Q: What is the starting design, and how does it sit on its target?

A: It is a 65-residue minibinder against the Defective in cullin neddylation protein from Triticinae, possibly one domain of it. Every structure and binding outcome here is computed, not measured.

Target: MHKLGRGSRDKVQQFMAITGASEKVALQALKASDWHLEGSFDYFYSQPQISVTNSRHLEDLYSRYKERDADMIMVEGTSQLCNDLLVDPQDVVMLVISWHMKAATMCEFTRQEFIDGLQSIGVDSIEKLREKLPSLRAEIKDDSKFPFLCETGYLYMTT

Starting binder: SILEELIEGYLRGENFWDVVPRLLSRSGPSSEAIFYAAYEFWNLAFRSSRRELRRILRRRRRRSQ

The two are predicted to dock like this:
């Protein structure tokens, strides 16, 4: 067990504010990266929850939908994702997926947003994601999830 | 309105996670109301250009005046 100094505590708080991760996950990533904040983001986004999802499968999936000339998924790739999921782009489940990805821009996903979102859902294939759609739709009726997700980066850091 | 705030933030290039906490800090809108406004915004953003969104925003403001 490590007693955290002030500088280390600041790094934990910054990590949690940016990623939305728990303190336990933040400590794991920071310790794995020798307390270098930039390296801890690389560790977290490249290896999150590896026991549940396969990172090679996630990378392959991202590559399927990304823009040819940019490192992100845009509206066309999002439309293709909807087609593969057999959902209408107007289906509310797409907003729930965007919520899990913490997508900064609507209908677009960075590499880290997409991969982290799928890891948060606990899937690494289109088939597994399709099987999750009913439970993802049900999340919109759970008020505790929406406020928790929206407040994770701000309230946790201040309390 | 909540929808108009989301459209404005998007047109300014504001991160969605900056807009949502600002809305949550106001007395009035519930998290459910913010969620349904975000859903409505998702549908507009998916099929509308930034120019079309700016036009929609201007029309809504004229009606509310």
């Amino acid at each position: 067990m490590h007693k955290l100094g002030r500088g280390s505590r600041d790094k934990v708080q910054q990590f949690m504010a940016i990623t939305g991760a728990s303190e336990k996950v933040a400590l794991q990533a920071l310790k794995a990266s020798d307390w270098h904040l930039e390296g801890s983001f690389d560790y977290f986004y490249s290896q999150p929850q590896i026991s549940v999802t396969n990172s090679r499968h996630l990378e392959d999936l991202y590559s399927r939908y990304k823009e040819r000339d940019a490192d992100m998924i845009m509206v066309e790739g999002t439309s293709q994702l909807c087609n593969d999921l057999l959902v209408d782009p107007q289906d509310v489940v797409m907003l729930v997926i965007s919520w899990h990805m913490k997508a900064a821009t609507m209908c677009e996903f960075t590499r880290q947003e997409f991969i982290d979102g799928l890891q948060s859902i606990g899937v690494d294939s289109i088939e597994k994601l399709r099987e999750k759609l009913p439970s993802l739709r049900a999340e919109i009726k759970d008020d505790s999830k929406f406020p928790f997700l929206c407040e994770t980066g701000y309230l946790y850091m201040t309390t | 309105s909540i929808l108009e705030e989301l459209i404005e933030g998007y047109l300014r290039g504001e991160n969605f996670w900056d807009v949502v906490p600002r809305l949550l800090s106001r007395s009035g809108p519930s998290s459910e109301a913010i969620f349904y406004a975000a859903y409505e915004f998702w549908n507009l953003a998916f099929r509308s250009s930034r120019r079309e969104l700016r036009r929609i925003l201007r029309r809504r403001r004229r009606r509310s005046q």

The binder's third helix supplies much of the interface. Its Phe35 lies against the target's Val92, Leu95, Ile140 and Phe146, while Trp42 and Phe46 cover a patch around the target's Pro89 and Cys107. Binder Tyr39 and Trp42 hydrogen-bond to the target backbone at Gln90 and Pro89. From the second helix, Phe16 and Trp17 hold the target loop running from Lys102 to Met106.

Q: What does N15H do to the binder?

A: Predicted binding is about the same, so the starting design stays. Asn15, in a binder loop, rests against the target's Ala104. Histidine keeps that contact and adds a hydrogen bond to the backbone of Lys102, without evident benefit.

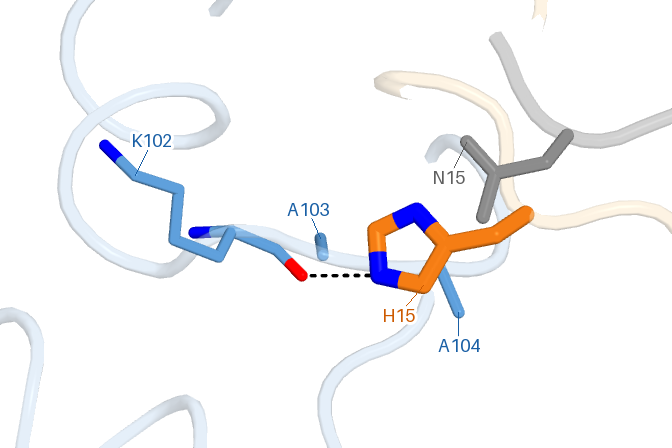
N15H near target Lys102, Ala103 and Ala104, with the old side chain gray, the new one orange and the target's residues blue. Here and below, any dashes link polar atoms that lie close in one sampled model; the discussion ignores those that don't recur across predictions.

Q: How does S31R fare?

A: It is predicted to bind better and becomes the best design so far. Ser31, in the third helix, touches the target's Phe146, whereas arginine only grazes Pro147. Packing hardly explains the gain. The positive charge may suit a spot where binder Glu32 sits close to the similarly negative target Asp143.

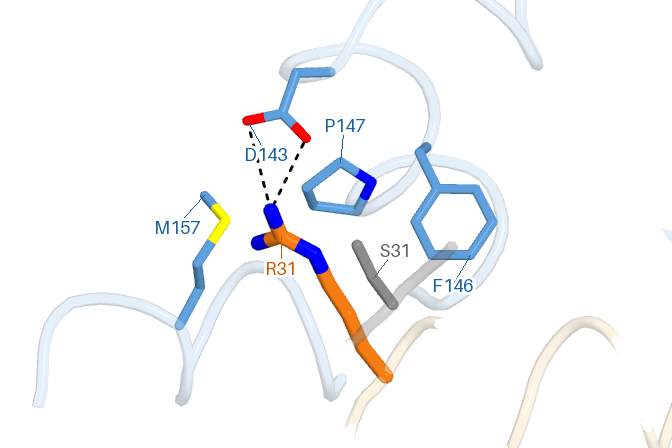
S31R with target Asp143, Phe146 and Pro147.

Q: What about Y10H, in the first helix?

A: This design outperforms the best design so far in silico, and the change is kept. Tyr10 leans on the target's Thr105, which the smaller histidine scarcely reaches. Elsewhere, binder Leu24 gains contact with target Phe148. The benefit may come from a shift in how the binder sits.

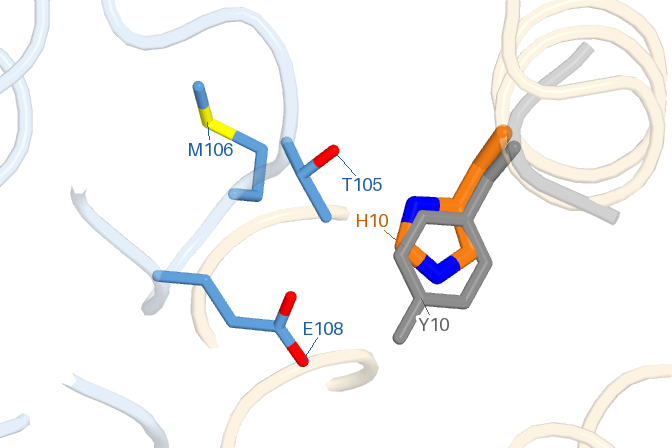
Y10H with target Thr105, Met106 and Glu108.

Q: What happens with R31M?

A: Predicted binding is weaker, so arginine stays. In the best design so far, Arg31 lies against the target's Phe148. Methionine touches both Phe148 and Phe146, yet has no charge, which suggests that charge matters more here than extra nonpolar contact.

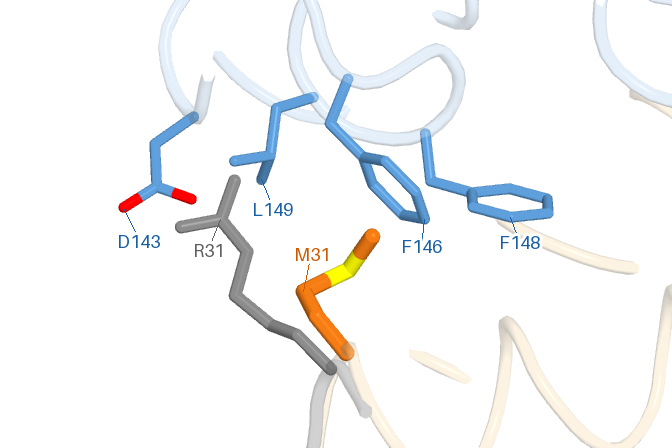
R31M with target Asp143, Phe146 and Phe148.

Q: And R31D?

A: It is predicted to bind far worse and is dropped. The short aspartate loses the target's Phe148 and only brushes Glu151 and Thr152, while binder Trp17 loses target Ala103. A negative charge is plausibly unwelcome near the target's acidic Asp143 and Glu151.

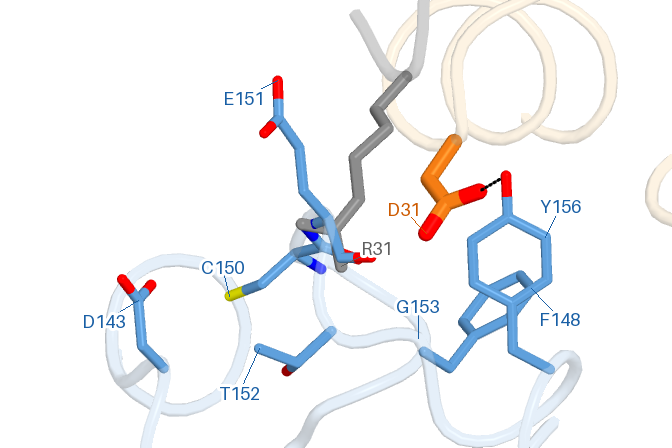
R31D with target Asp143, Phe148, Glu151 and Thr152.

Q: How do P21M and R31W do together?

A: The pair underperforms in silico and is not kept. Neither proline nor methionine at 21, in the second helix, makes lasting contact with the target. Trp31 trades the target's Phe148 for Trp99 and Pro147, and binder Trp17 loses Ser98, Ala103 and Met106. The bulky ring may displace Trp17, though neither change is isolated.

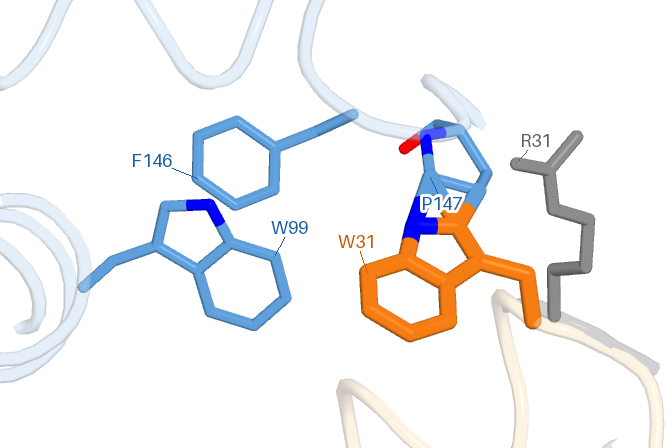
R31W with target Trp99, Phe146 and Pro147, the old binder laid onto the new pose.

Q: What comes of F16L with V20I, both in the second helix?

A: The predictions score this below the best design so far, so both are dropped. Leu16 keeps phenylalanine's backbone hydrogen bond to target Ala104 and its contact with Met106. Ile20 reaches target Phe148, which valine does not, and binder His10 gains Thr105. However, binder Trp17 loses Ala103 and Met106, and Arg31 loses Phe148, which may outweigh those gains.

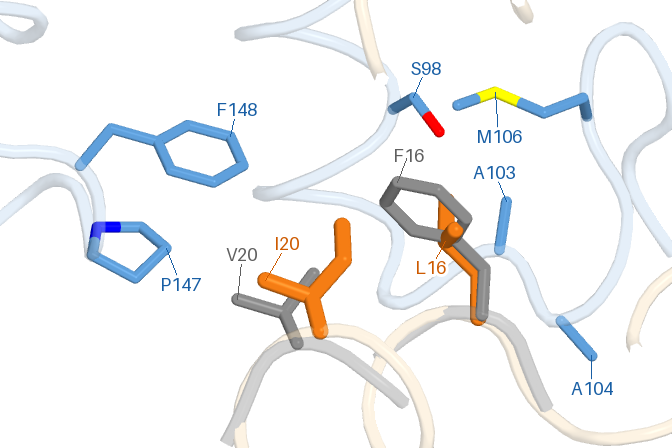
F16L and V20I with target Ala104, Met106 and Phe148.

Q: What about R31E with W42Y?

A: This design is predicted to bind worse and is set aside. Glu31 still touches the target's Phe148 but reverses the charge. Tyr42 keeps tryptophan's hydrogen bond to the target's Pro89 backbone and its contacts with Met94 and Cys107, but loses Thr78, Ser98 and Met106. Either the charge or the smaller ring could be responsible.

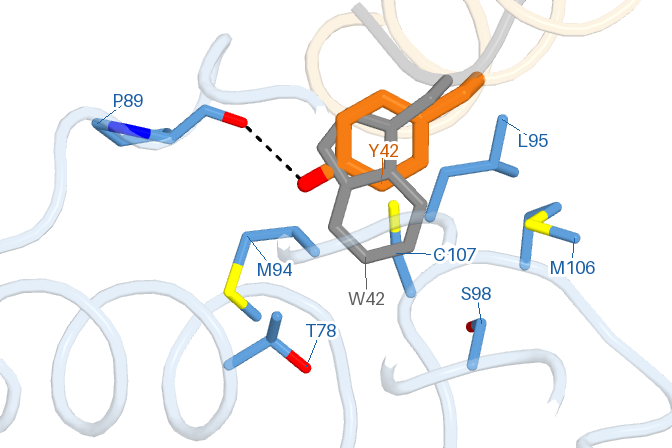
W42Y with target Thr78, Pro89, Met94, Ser98, Met106 and Cys107.

Q: What does V20N do?

A: Predicted binding is far weaker, and valine stays. Val20 has no consistent target contact at this stage, yet with asparagine the binder cannot be placed reliably at all. Contacts do not explain this. A polar side chain that forms helices poorly may disturb the binder's own packing.

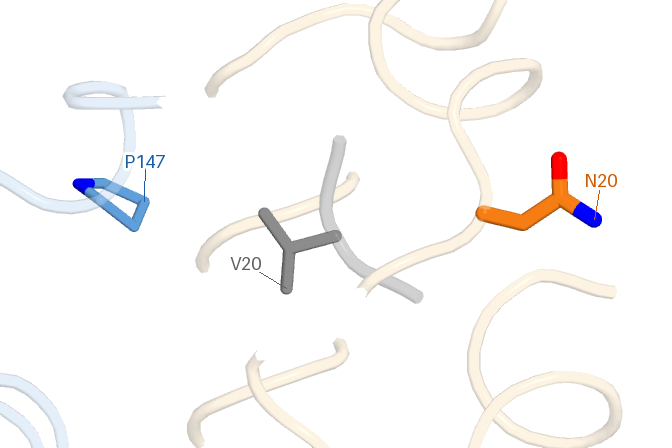
V20N near target Pro147, the variant laid onto the earlier design's pose.

Q: How does N15H fare now that Arg31 and His10 are present?

A: It comes out level in silico and is not kept. Histidine again holds the target's Ala104, as asparagine does, and hydrogen-bonds to the Lys102 backbone. Binder Trp17 also gains a bond to the backbone of target Ser98. Such bonds may do little more than replace bonds to water.

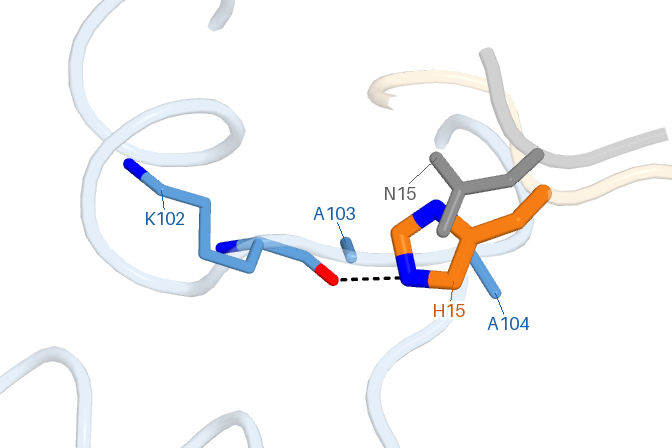
N15H with target Lys102, Ala103 and Ala104.

Q: And F16I with Y39W?

A: The pair underperforms in silico, so neither is carried forward. Ile16 still touches target Met106 but lacks the backbone hydrogen bond to Ala104. Trp39 keeps tyrosine's bond to the target's Gln90 backbone and its contact with Val92, while trading packing against Gln90 for Met157. Binder Trp17 loses Ala103 and Met106, and Arg31 loses Phe148. A looser hold on the loop around target Ala104 is one possible cause.

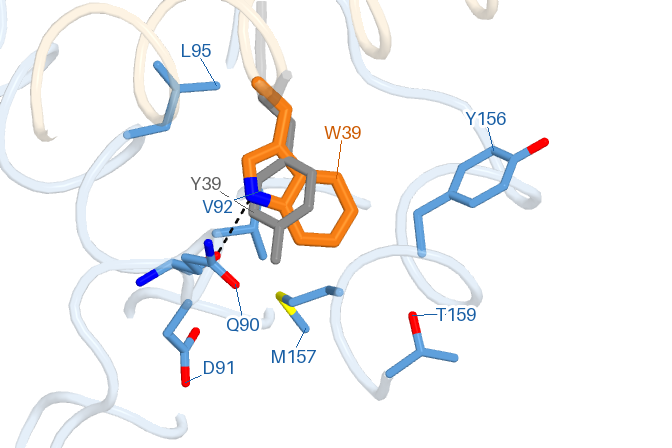
Y39W with target Gln90, Val92 and Met157.

Q: What happens with F41L and F46Y, in the third helix?

A: Predicted binding is stronger, and this becomes the best design so far. Leu41 touches target Met106, as phenylalanine does. Tyr46 keeps the ring against the target's Val75, Ser79, Pro89 and Cys107 and adds a hydrogen bond to Ser79. Meanwhile, binder Ala45 gains Met106 and Trp17 loses it. A hydroxyl finding a partner with no loss of ring contact is an attractive explanation, but the two changes share the credit.

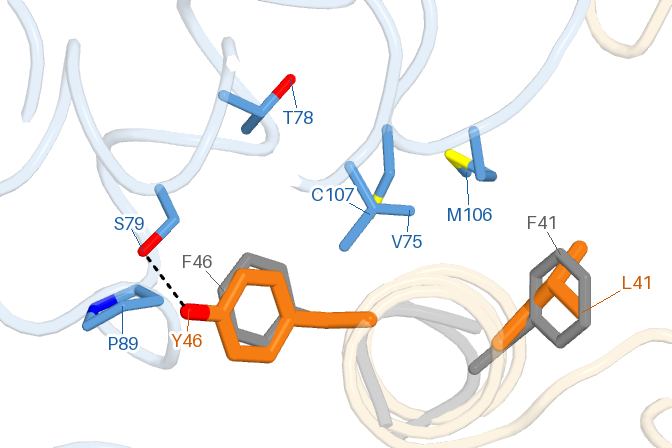
F46Y and F41L with target Val75, Ser79, Pro89, Met106 and Cys107.

Q: What about Y39F with W42F?

A: It scores far below the best design so far in the predictions and is discarded. Phenylalanine has neither tyrosine's hydroxyl nor tryptophan's ring NH, so the hydrogen bonds to the target backbone at Gln90 and Pro89 both disappear. Phe42 also loses target Thr78, Ser98 and Phe109, and binder Phe35 loses Ile140 and Phe146. New contacts from Phe39 to Met157 and Trp17 to Leu95 apparently cannot compensate.

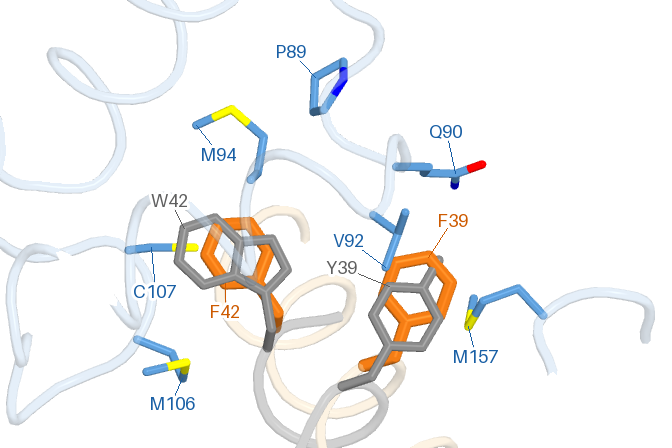
W42F and Y39F with target Pro89, Gln90, Val92, Met94 and Met106.

Q: How does N15H do alongside P21E?

A: This design is predicted to bind better, and both changes are carried forward. His15 again adds the bond to the target's Lys102 backbone while keeping Ala104. Glu21, like proline, has no persistent target contact. Since N15H alone is neutral in earlier designs, replacing proline may help by steadying the second helix, but P21E never appears alone.

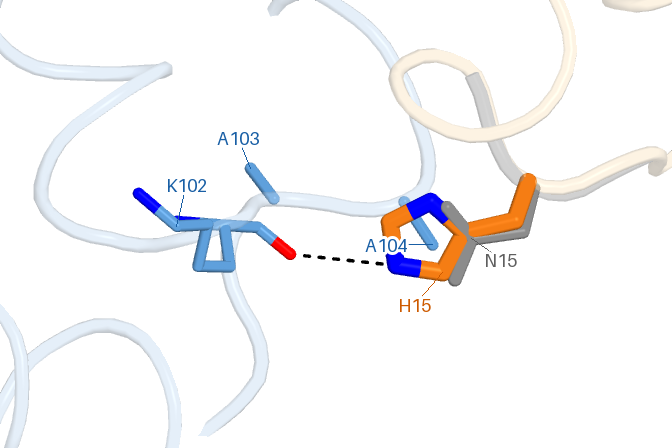
N15H with target Lys102, Ala103 and Ala104.

Q: What do I34V and Y36G do?

A: Predicted binding hardly moves, and neither is kept. In the third helix, the shorter Val34 loses isoleucine's contact with target Phe148, and binder Ala38 loses it too. Position 36 stays off the target as either tyrosine or glycine. Binder Arg31 gains a hydrogen bond to the target's Pro147 backbone, which may offset the losses.

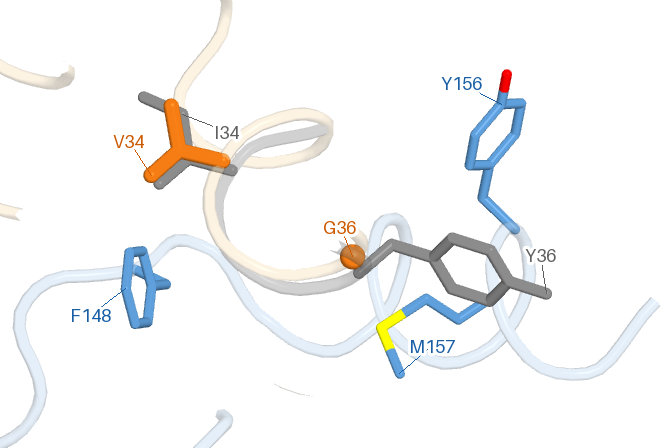
I34V and Y36G with target Phe148, Tyr156 and Met157.

Q: And F16I with A38L?

A: The pair ties with the best design so far in silico and is not adopted. Here Ile16 keeps the backbone bond to target Ala104 and the Met106 contact, and also nestles against Ala104. Leu38, in the third helix, adds target Leu95 to alanine's contact with Phe148. Binder Arg31 bonds to the Pro147 backbone. The added contacts bring no net predicted gain.

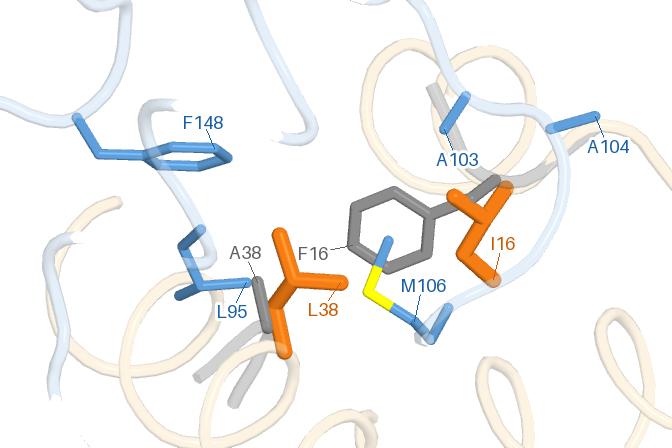
F16I and A38L with target Leu95, Ala104, Met106 and Phe148.

Q: What does A38L do alone?

A: It is predicted to bind far worse, so alanine stays. Leu38 touches target Phe148, as alanine does, but misses Leu95, while binder Phe16 gains packing against target Ala104. Those contacts do not account for the drop. Leucine may crowd the space when Phe16 is present and fit only beside the smaller Ile16.

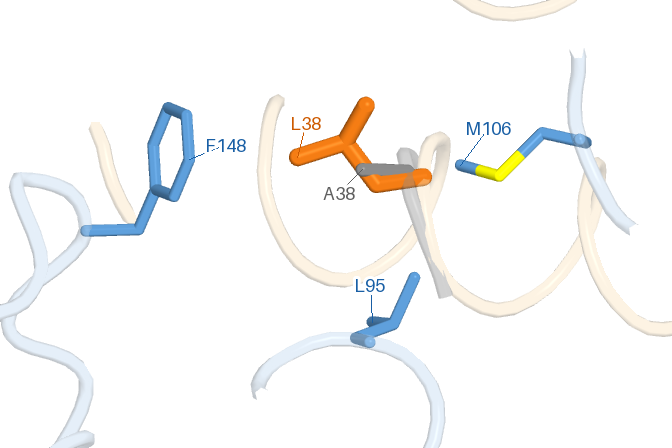
A38L with target Leu95, Met106 and Phe148.

Q: Which design is best overall?

A: The one carrying Y10H, N15H, P21E, S31R, F41L and F46Y. It is predicted to bind far better than the start, with a confidently modelled interface.

Final binder: SILEELIEGHLRGEHFWDVVERLLSRSGPSREAIFYAAYELWNLAYRSSRRELRRILRRRRRRSQ

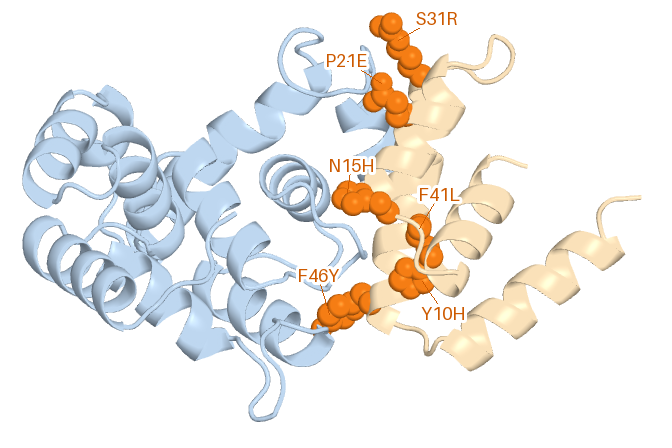
The whole final complex, with the target pale blue, the binder pale orange and the side chains that differ from the start as orange spheres.

Q: What does this target want from a binder?

A: The predictions favor aromatic side chains that both cover nonpolar surface and donate a hydrogen bond. Binder Trp42 bonds to the target backbone at Pro89, Tyr39 at Gln90 and Trp17 at Ala103, while Tyr46 bonds to Ser79. Binder Phe35 supplies a purely nonpolar ring against target Val92, Leu95, Ile140, Phe146 and Phe148. Phe16 and Leu41 cover target Met106, and Val20, Ile34 and Ala38 gather around Phe148.

At the binder's edges, the predictions favor arginine at 31, perhaps for its charge since it has no firm contact in the final model, along with histidine at 10 and the pairing of His15 with Glu21. They disfavor an acidic residue at 31, asparagine at 20, leucine at 38 while Phe16 remains, and phenylalanine in place of both Tyr39 and Trp42. Extra contacts alone do not reliably strengthen predicted binding, especially when they come at the cost of those Trp17 already makes.